The target is a bacterial molybdopterin synthase sulfur carrier subunit, a small protein that delivers sulfur during molybdenum cofactor synthesis. The site spans a strand, short helices and their neighboring loops, and the binder is an antibody Fv.

Target sequence: MRVTVKLFATFRDGRFKVEEWDLPEESRLMDVLQPLNIKPKEVAICLVNGRNVNEQHVLKDGDTIALFPPVGGG

Starting antibody: VH: QVQLVQSGAEVKKPGASVKVSCKASGYRVLLFLIEWVRQAPRQGLEWMGEILLVSSHSRLNQKFKDRVTMTRDTSTSTVYMELSSLRSEDTAVYYCARNGYYEEDSYWGQGTLVTVSS VL: DIVMTQTPLSLSVTPGQPASISCRSSQSLLNIFGDTLLYWYLHKPGQPPQLLIYEASNRASGVPDRFSGSGSGTDFTLKISRVEAEDVGVYYCMQALQLPPTFGGGTKVEIK

Predicted structure:
Amino acid sequence: MRVTVKLFATFRDGRFKVEEWDLPEESRLMDVLQPLNIKPKEVAICLVNGRNVNEQHVLKDGDTIALFPPVGGG
Amino acid sequence: QVQLVQSGAEVKKPGASVKVSCKASGYRVLLFLIEWVRQAPRQGLEWMGEILLVSSHSRLNQKFKDRVTMTRDTSTSTVYMELSSLRSEDTAVYYCARNGYYEEDSYWGQGTLVTVSS
Amino acid sequence: DIVMTQTPLSLSVTPGQPASISCRSSQSLLNIFGDTLLYWYLHKPGQPPQLLIYEASNRASGVPDRFSGSGSGTDFTLKISRVEAEDVGVYYCMQALQLPPTFGGGTKVEIK
């Protein structure tokens, strides 16, 4: 299944702003975080199609994921 | 099971390039982040960079920035590390690894000896 | 780059006796989430490195409980409560707080 991964703020550092990924079927948000070495607790805001989700959320084909770290000194 | 299998040993002359392969297998292999670490004789370990198998995005140690290229082939689940402009100090064993910061399992290839000699 | 300094450079240990290895970082390895991003590896001859300790104090899968990690901030210790013949090799600390991840210079452990 195809998803769009958007990274914001310091998550972009040394990475990317937007990419499209081919994920296995029934992938969860955790399956996006793990390859990026981002722990769930390091994400201040996680949106799938504009709605807040947690790391156990099951993704669907065409989903857009947006990941935001904490702002300011953490 | 996660498994990483590297290409065989190579002997190169100074100024040449070497391309080492690392074939990955396992559950959800496309989600792997593959790191490259080397060890020269009588030297410590040195991180060279990493590449996402799901995309070709890589993060490189700035020490090697102009000499290292990392690529991947999703059809074979293989990543490649290419080191150019080889010098004698590049003689080392090169390892690929899949390390999970919060899964706390660590999987390593068998290593690839690259010898640079005139 | 964060500099990692290990002491001693080598240890000769009588089998069954304890060993202690020190690692110091040039800056704190504590991130804003409260994790200490320090790792210990063992590199045995003829084998790839193996992870022993993650996040300063947690044993990796399959690592015997005679291995323990401690420390915080910039000062860290790996202890082996009873050294066995299979523990011979070079021990490395590594930081993963900043890119590039960097290793200590290593501590060679031998049986005397």

Residues are numbered sequentially along each chain, with the antibody's marked VH or VL. Every structure and outcome here is a computed prediction, untested at the bench.

At the start, the VH loops face the target's F16, E19 and W21 and the stretch from M30 to K39. The VL loops meet its charged K39, K41 and E42, along with P70. Each design mutates the template, meaning the best antibody so far.

True or false: would VH S58P outperform the starting antibody?

Result: False, the two are predicted to tie, and the template stays. Serine and proline alike only graze target G14 from this spot in CDR-H2. Elsewhere, VH Y102 loses its packing and hydrogen bond with target Q34, at no apparent net cost.

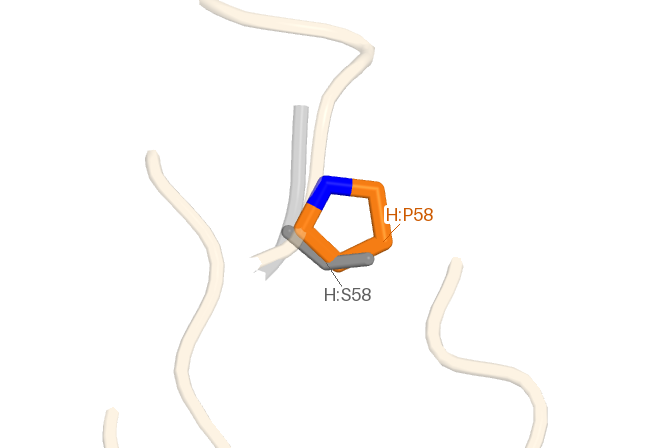
VH S58P, with no target residue near enough to draw; close-ups show old side chains in gray, new ones in orange and target residues in blue. These views use one predicted model apiece and draw its polar contacts as dashes; the discussion ignores those that don't recur across predictions.

What would you expect from VH H57F + VH Y101N + VL I32R + VL F33Y?

Result: Expect stronger binding, probably; this becomes the template. VH F57 gives up histidine's hydrogen bonds to the backbone of target G14 and R15, but stays against R15 and F16 and reaches L36. A nonpolar ring plausibly suits those greasy neighbors.

VH N101 hydrogen-bonds to the backbone of target N37, the backbone of VL Y33 bonds to target K41, and VL R32 makes only glancing contact. No single mutation can claim the gain.

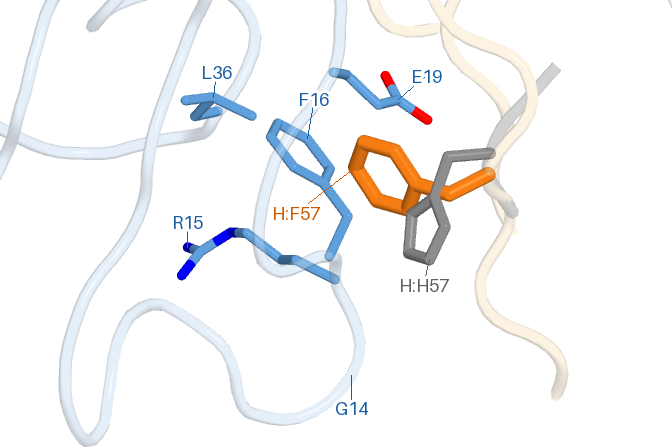
VH H57F beside target G14, R15, F16, E19 and L36.

Should VH L31I + VH Y102R + VL Y33W go into the affinity-maturation round?

Result: No; predicted binding is far worse. In the template, VH L31 rests on target D31 and P35, VH Y102 on target M30, Q34, K39 and P40, and VL Y33 on target E42 and P70. The mutant cannot be placed reliably on the target, so there are no new contacts to explain the loss.

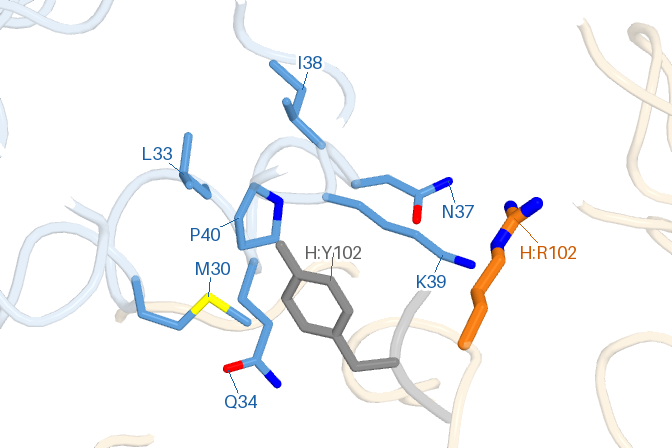
VH Y102R with target M30, Q34, K39, P40 and their neighbors.

Could you tell me whether VH N101Y loses or gains affinity relative to the template?

Result: Neither, as modelled, so asparagine stays. The restored tyrosine still touches target N37 but lacks asparagine's hydrogen bond and its contact with target K39. Those interactions seem to offer little net advantage in this setting.

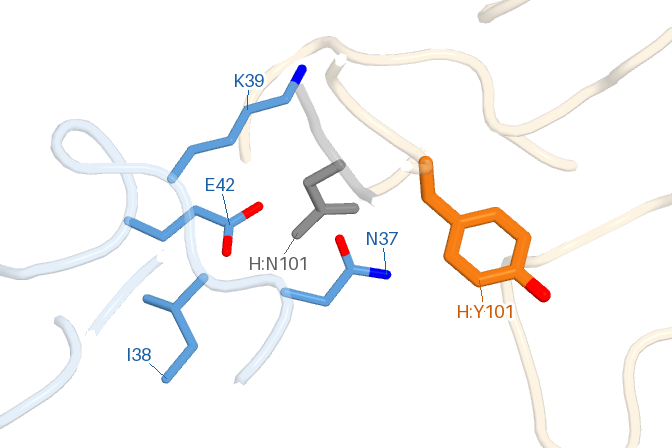
VH N101Y near target N37, I38, K39 and E42.

Rate VH L30S + VH L31T + VH Y102I: helps, hurts, or neutral?

Result: It hurts predicted binding badly. VH position 30 is marginal before and after, but VH T31 only brushes target D31 and P35, where leucine sat snugly. VH I102 keeps target Q34 and K39 while losing M30 and P40. The smaller side chains probably leave too much surface uncovered, though their effects cannot be separated.

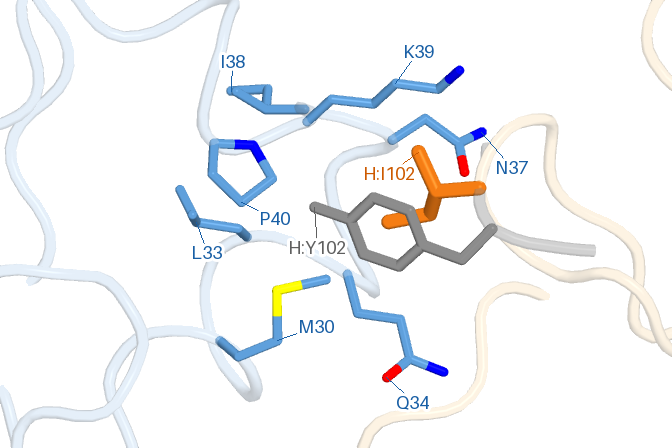
VH Y102I among target residues including M30, Q34, K39 and P40.

True or false: would VH L31W bind better than the template?

Result: False, it is predicted to fall far short. Leucine fits against target D31 and P35, whereas the tryptophan design has no dependable binding arrangement. The double ring may be too bulky for this spot, and here the loss traces to one mutation.

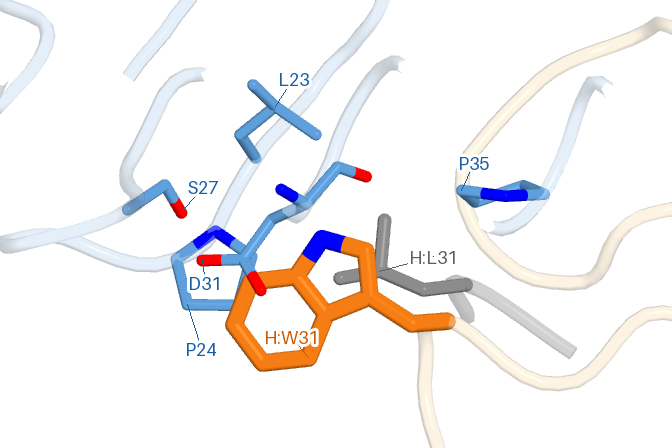
VH L31W beside target L23, P24, S27, D31 and P35.

What would you expect if VH L52A + VH N101Y + VL Y33F were applied?

Result: Expect tighter binding; all three mutations enter the template. VH A52 keeps target P35 but releases W21, while VH V54 gains contact with that proline. VH Y101 now lies against target M30, L33, Q34 and P40, and VL F33 meets target K41 without the earlier hydrogen bond. VH R28 adds a bond to the backbone of target E25.

VH N101Y alone was neutral, so its companions seem to matter. Perhaps the smaller alanine lets the loops settle differently.

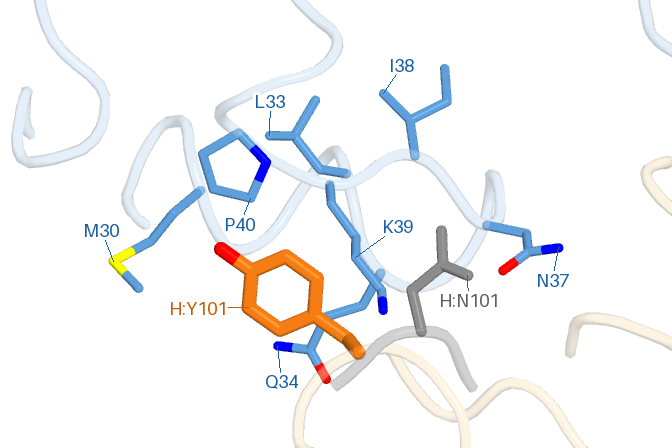
VH N101Y with target M30, L33, Q34, P40 and nearby residues.

Should VH L33Y + VH R59Y + VH Y101F + VH Y102F be carried forward?

Result: No; the set weakens predicted binding. VH Y33 adds a hydrogen bond to target N37, VH Y59 meets target G14, and VH F102 meets target Q34. However, VH F101, lacking the hydroxyl, trades target M30 and P40 for K39, and VH F57 leaves target N37. Those losses may outweigh the additions, but the contacts single out no culprit.

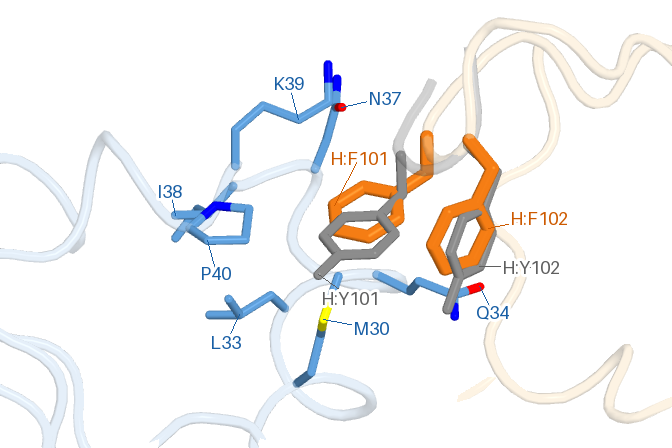
VH Y101F + VH Y102F near target M30, L33, Q34, K39 and P40.

Does VH V54L + VH E103Q + VL R32Y lose or gain affinity?

Result: Neither gain nor loss is predicted, and the template stands. VH L54 covers target W21 and P35 just as valine does, and VL Y32 finds no lasting partner. Uncharged VH Q103 loses the salt bridge to target K39. That bridge may be dispensable, or offset by a new hydrogen bond from VH Y101 to the backbone of target I38.

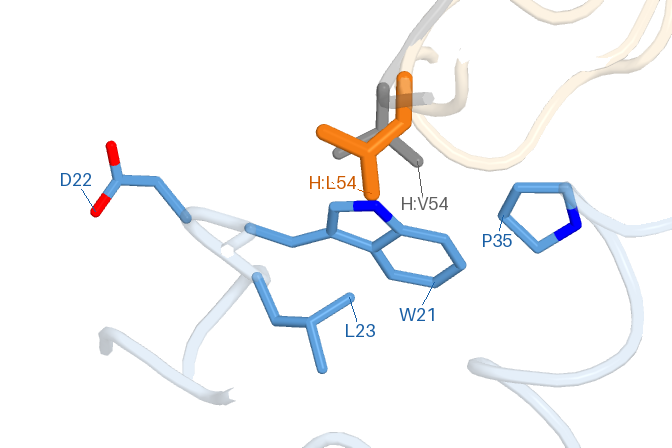
VH V54L beside target W21, D22, L23 and P35.

Rate VH S58P on the current template: helps, hurts, or neutral?

Result: It helps predicted binding and joins the template. Proline, like serine, hardly reaches target G14, but its neighbors shift. VH S55 regains a hydrogen bond to target E19, VH F57 exchanges target R15 and N37 for F16, and VH L30 meets target P24.

Proline restricts the backbone and may steady a useful CDR-H2 shape. Since the same mutation tied earlier, the benefit apparently depends on the surrounding sequence.

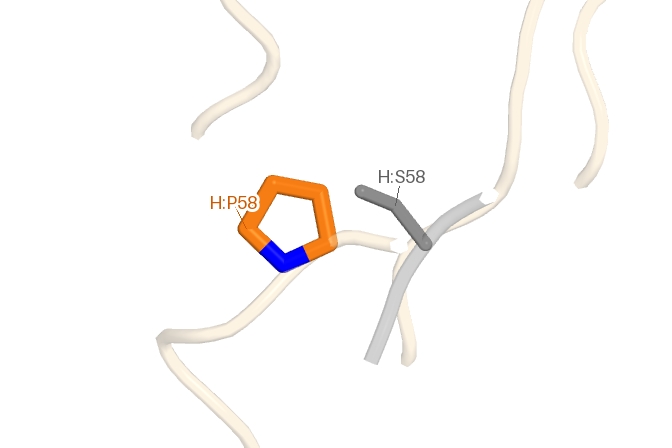
VH S58P, with no target residue close enough to show.

True or false: would VH R28D + VH S55M + VH Y101M + VL R32W beat the template?

Result: False, its computed binding is much weaker. VH R28 forms a salt bridge with target D31, and aspartate turns that into a meeting of negative charges. VH M55 cannot keep serine's hydrogen bond to target E19. VH M101 loses the bonds to target I38 and K39, while VL W32 remains peripheral. Removing so many polar anchors together likely explains the drop.

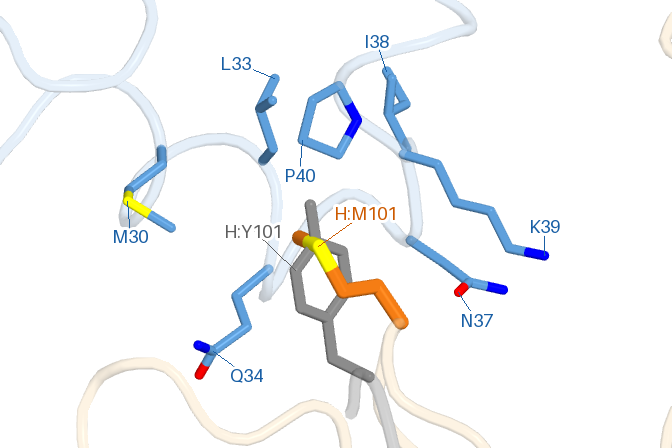
VH Y101M with target L33, Q34, N37, I38, K39 and their neighbors.

What would you expect from VH R28I + VH L31F + VH Y101N?

Result: Expect weaker binding, likely. VH I28 loses arginine's hold on target P24, E25 and D31. VH N101 touches only target N37, where tyrosine also spans L33, Q34, I38 and K39. VH F31 keeps leucine's partners and adds target L23, and VL D35 and VL E55 gain salt bridges to target K39, but these seem not to compensate.

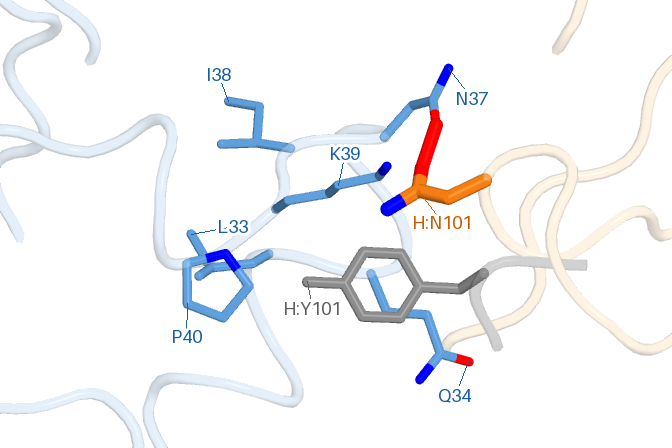
VH Y101N near target L33, Q34, N37, I38, K39 and P40.

Should VH S55T go into the affinity-maturation round?

Result: No; it is predicted to undermine binding. Serine and threonine both hydrogen-bond to target E19 and lean on W21, so the contacts do not explain the difference. Threonine's extra methyl group might crowd the site or strain the loop.

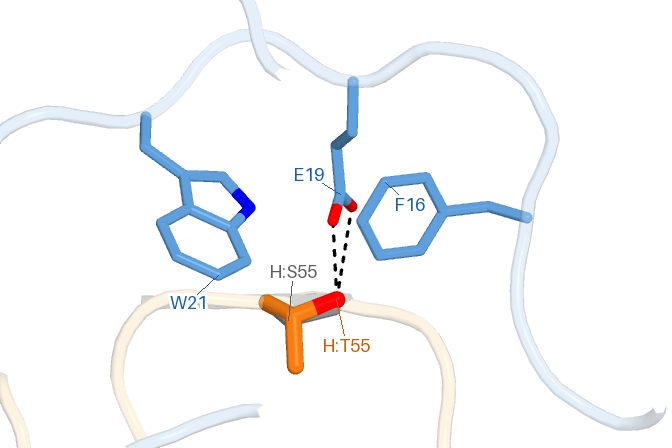
VH S55T beside target F16, E19 and W21.

Can you tell whether VH L31I + VH L33Y + VL N31E loses or gains affinity?

Result: It loses a great deal of predicted affinity. Yet VH I31 keeps leucine's partners and adds target Q34, VH Y33 gains a hydrogen bond to target N37, and VL E31 forms a new salt bridge with target K41.

VH R28 slips off target P24 and VL F33 off target P70, which hardly accounts for so large a fall. Both VH mutations appeared in earlier losing designs, though neither is tested alone.

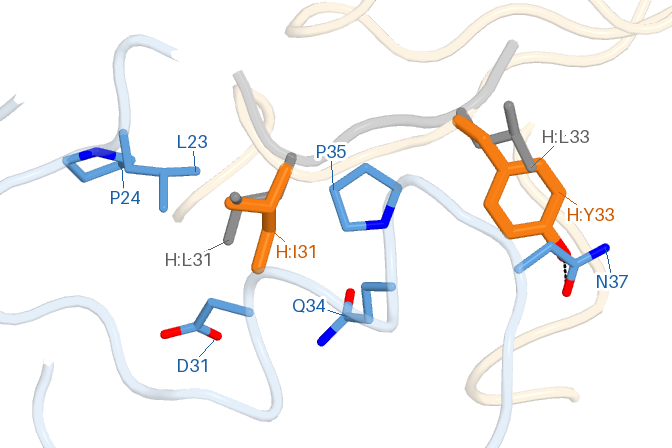
VH L31I + VH L33Y with target L23, P24, D31, Q34, P35 and N37.

Rate VH A52R + VH P58K + VH E103D + VH D105E: helps, hurts, or neutral?

Result: It hurts modelled binding, so the template stays. VH R52 adds a hydrogen bond to the backbone of target P35, but the shorter VH D103 misses target K39, and VH R28 loses its salt bridge to target D31. VH K58 and VH E105 make no lasting contact. The broken bridges and the loss of proline's stiffness could each contribute.

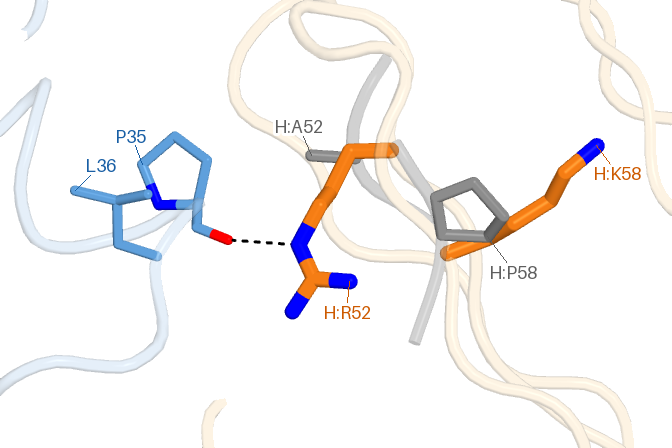
VH A52R + VH P58K with target P35 and L36.

The best design overall carries VH L52A + VH H57F + VH S58P + VL I32R and is predicted to bind far better than the start, with a confidently modelled interface.

Its sequence: VH: QVQLVQSGAEVKKPGASVKVSCKASGYRVLLFLIEWVRQAPRQGLEWMGEIALVSSFPRLNQKFKDRVTMTRDTSTSTVYMELSSLRSEDTAVYYCARNGYYEEDSYWGQGTLVTVSS VL: DIVMTQTPLSLSVTPGQPASISCRSSQSLLNRFGDTLLYWYLHKPGQPPQLLIYEASNRASGVPDRFSGSGSGTDFTLKISRVEAEDVGVYYCMQALQLPPTFGGGTKVEIK

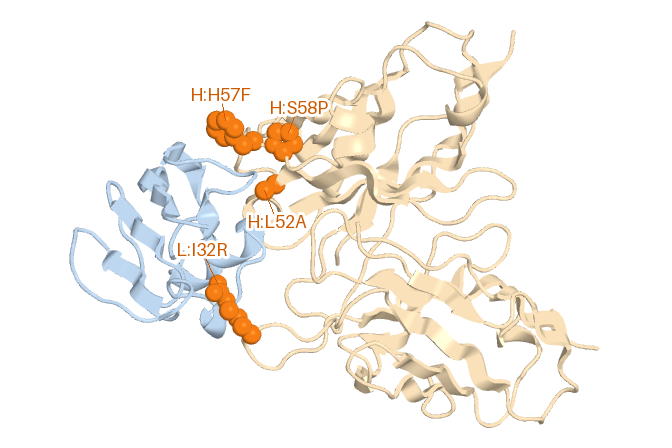
The final complex, with the target in pale blue, the antibody in pale orange and side chains that differ from the start as orange spheres.

So what does this target want? In CDR-H1, the predictions favor a positive arginine at VH 28 facing target D31, and leucine at VH 31 against target P24, D31 and P35. In CDR-H2, they favor a small alanine at VH 52, valine or leucine at VH 54 over target W21, serine at VH 55 bonding to target E19, and phenylalanine at VH 57 against target F16. Proline at VH 58 helps in that setting.

The favored interface also lays VH Y101 across target L33, Q34 and N37 through K39, and VL F33 against target K41, E42 and P70. Acidic VH E103 and VL D35 pair with target K39 and K41, although the former may be replaceable.

The predictions argue most directly against tryptophan at VH 31 and threonine at VH 55. Combined mutations also caution against other replacements at VH 31, tyrosine at VH 33, and giving up VH R28 or the settled VH Y101. An extra hydrogen bond or salt bridge is no guarantee of better predicted binding.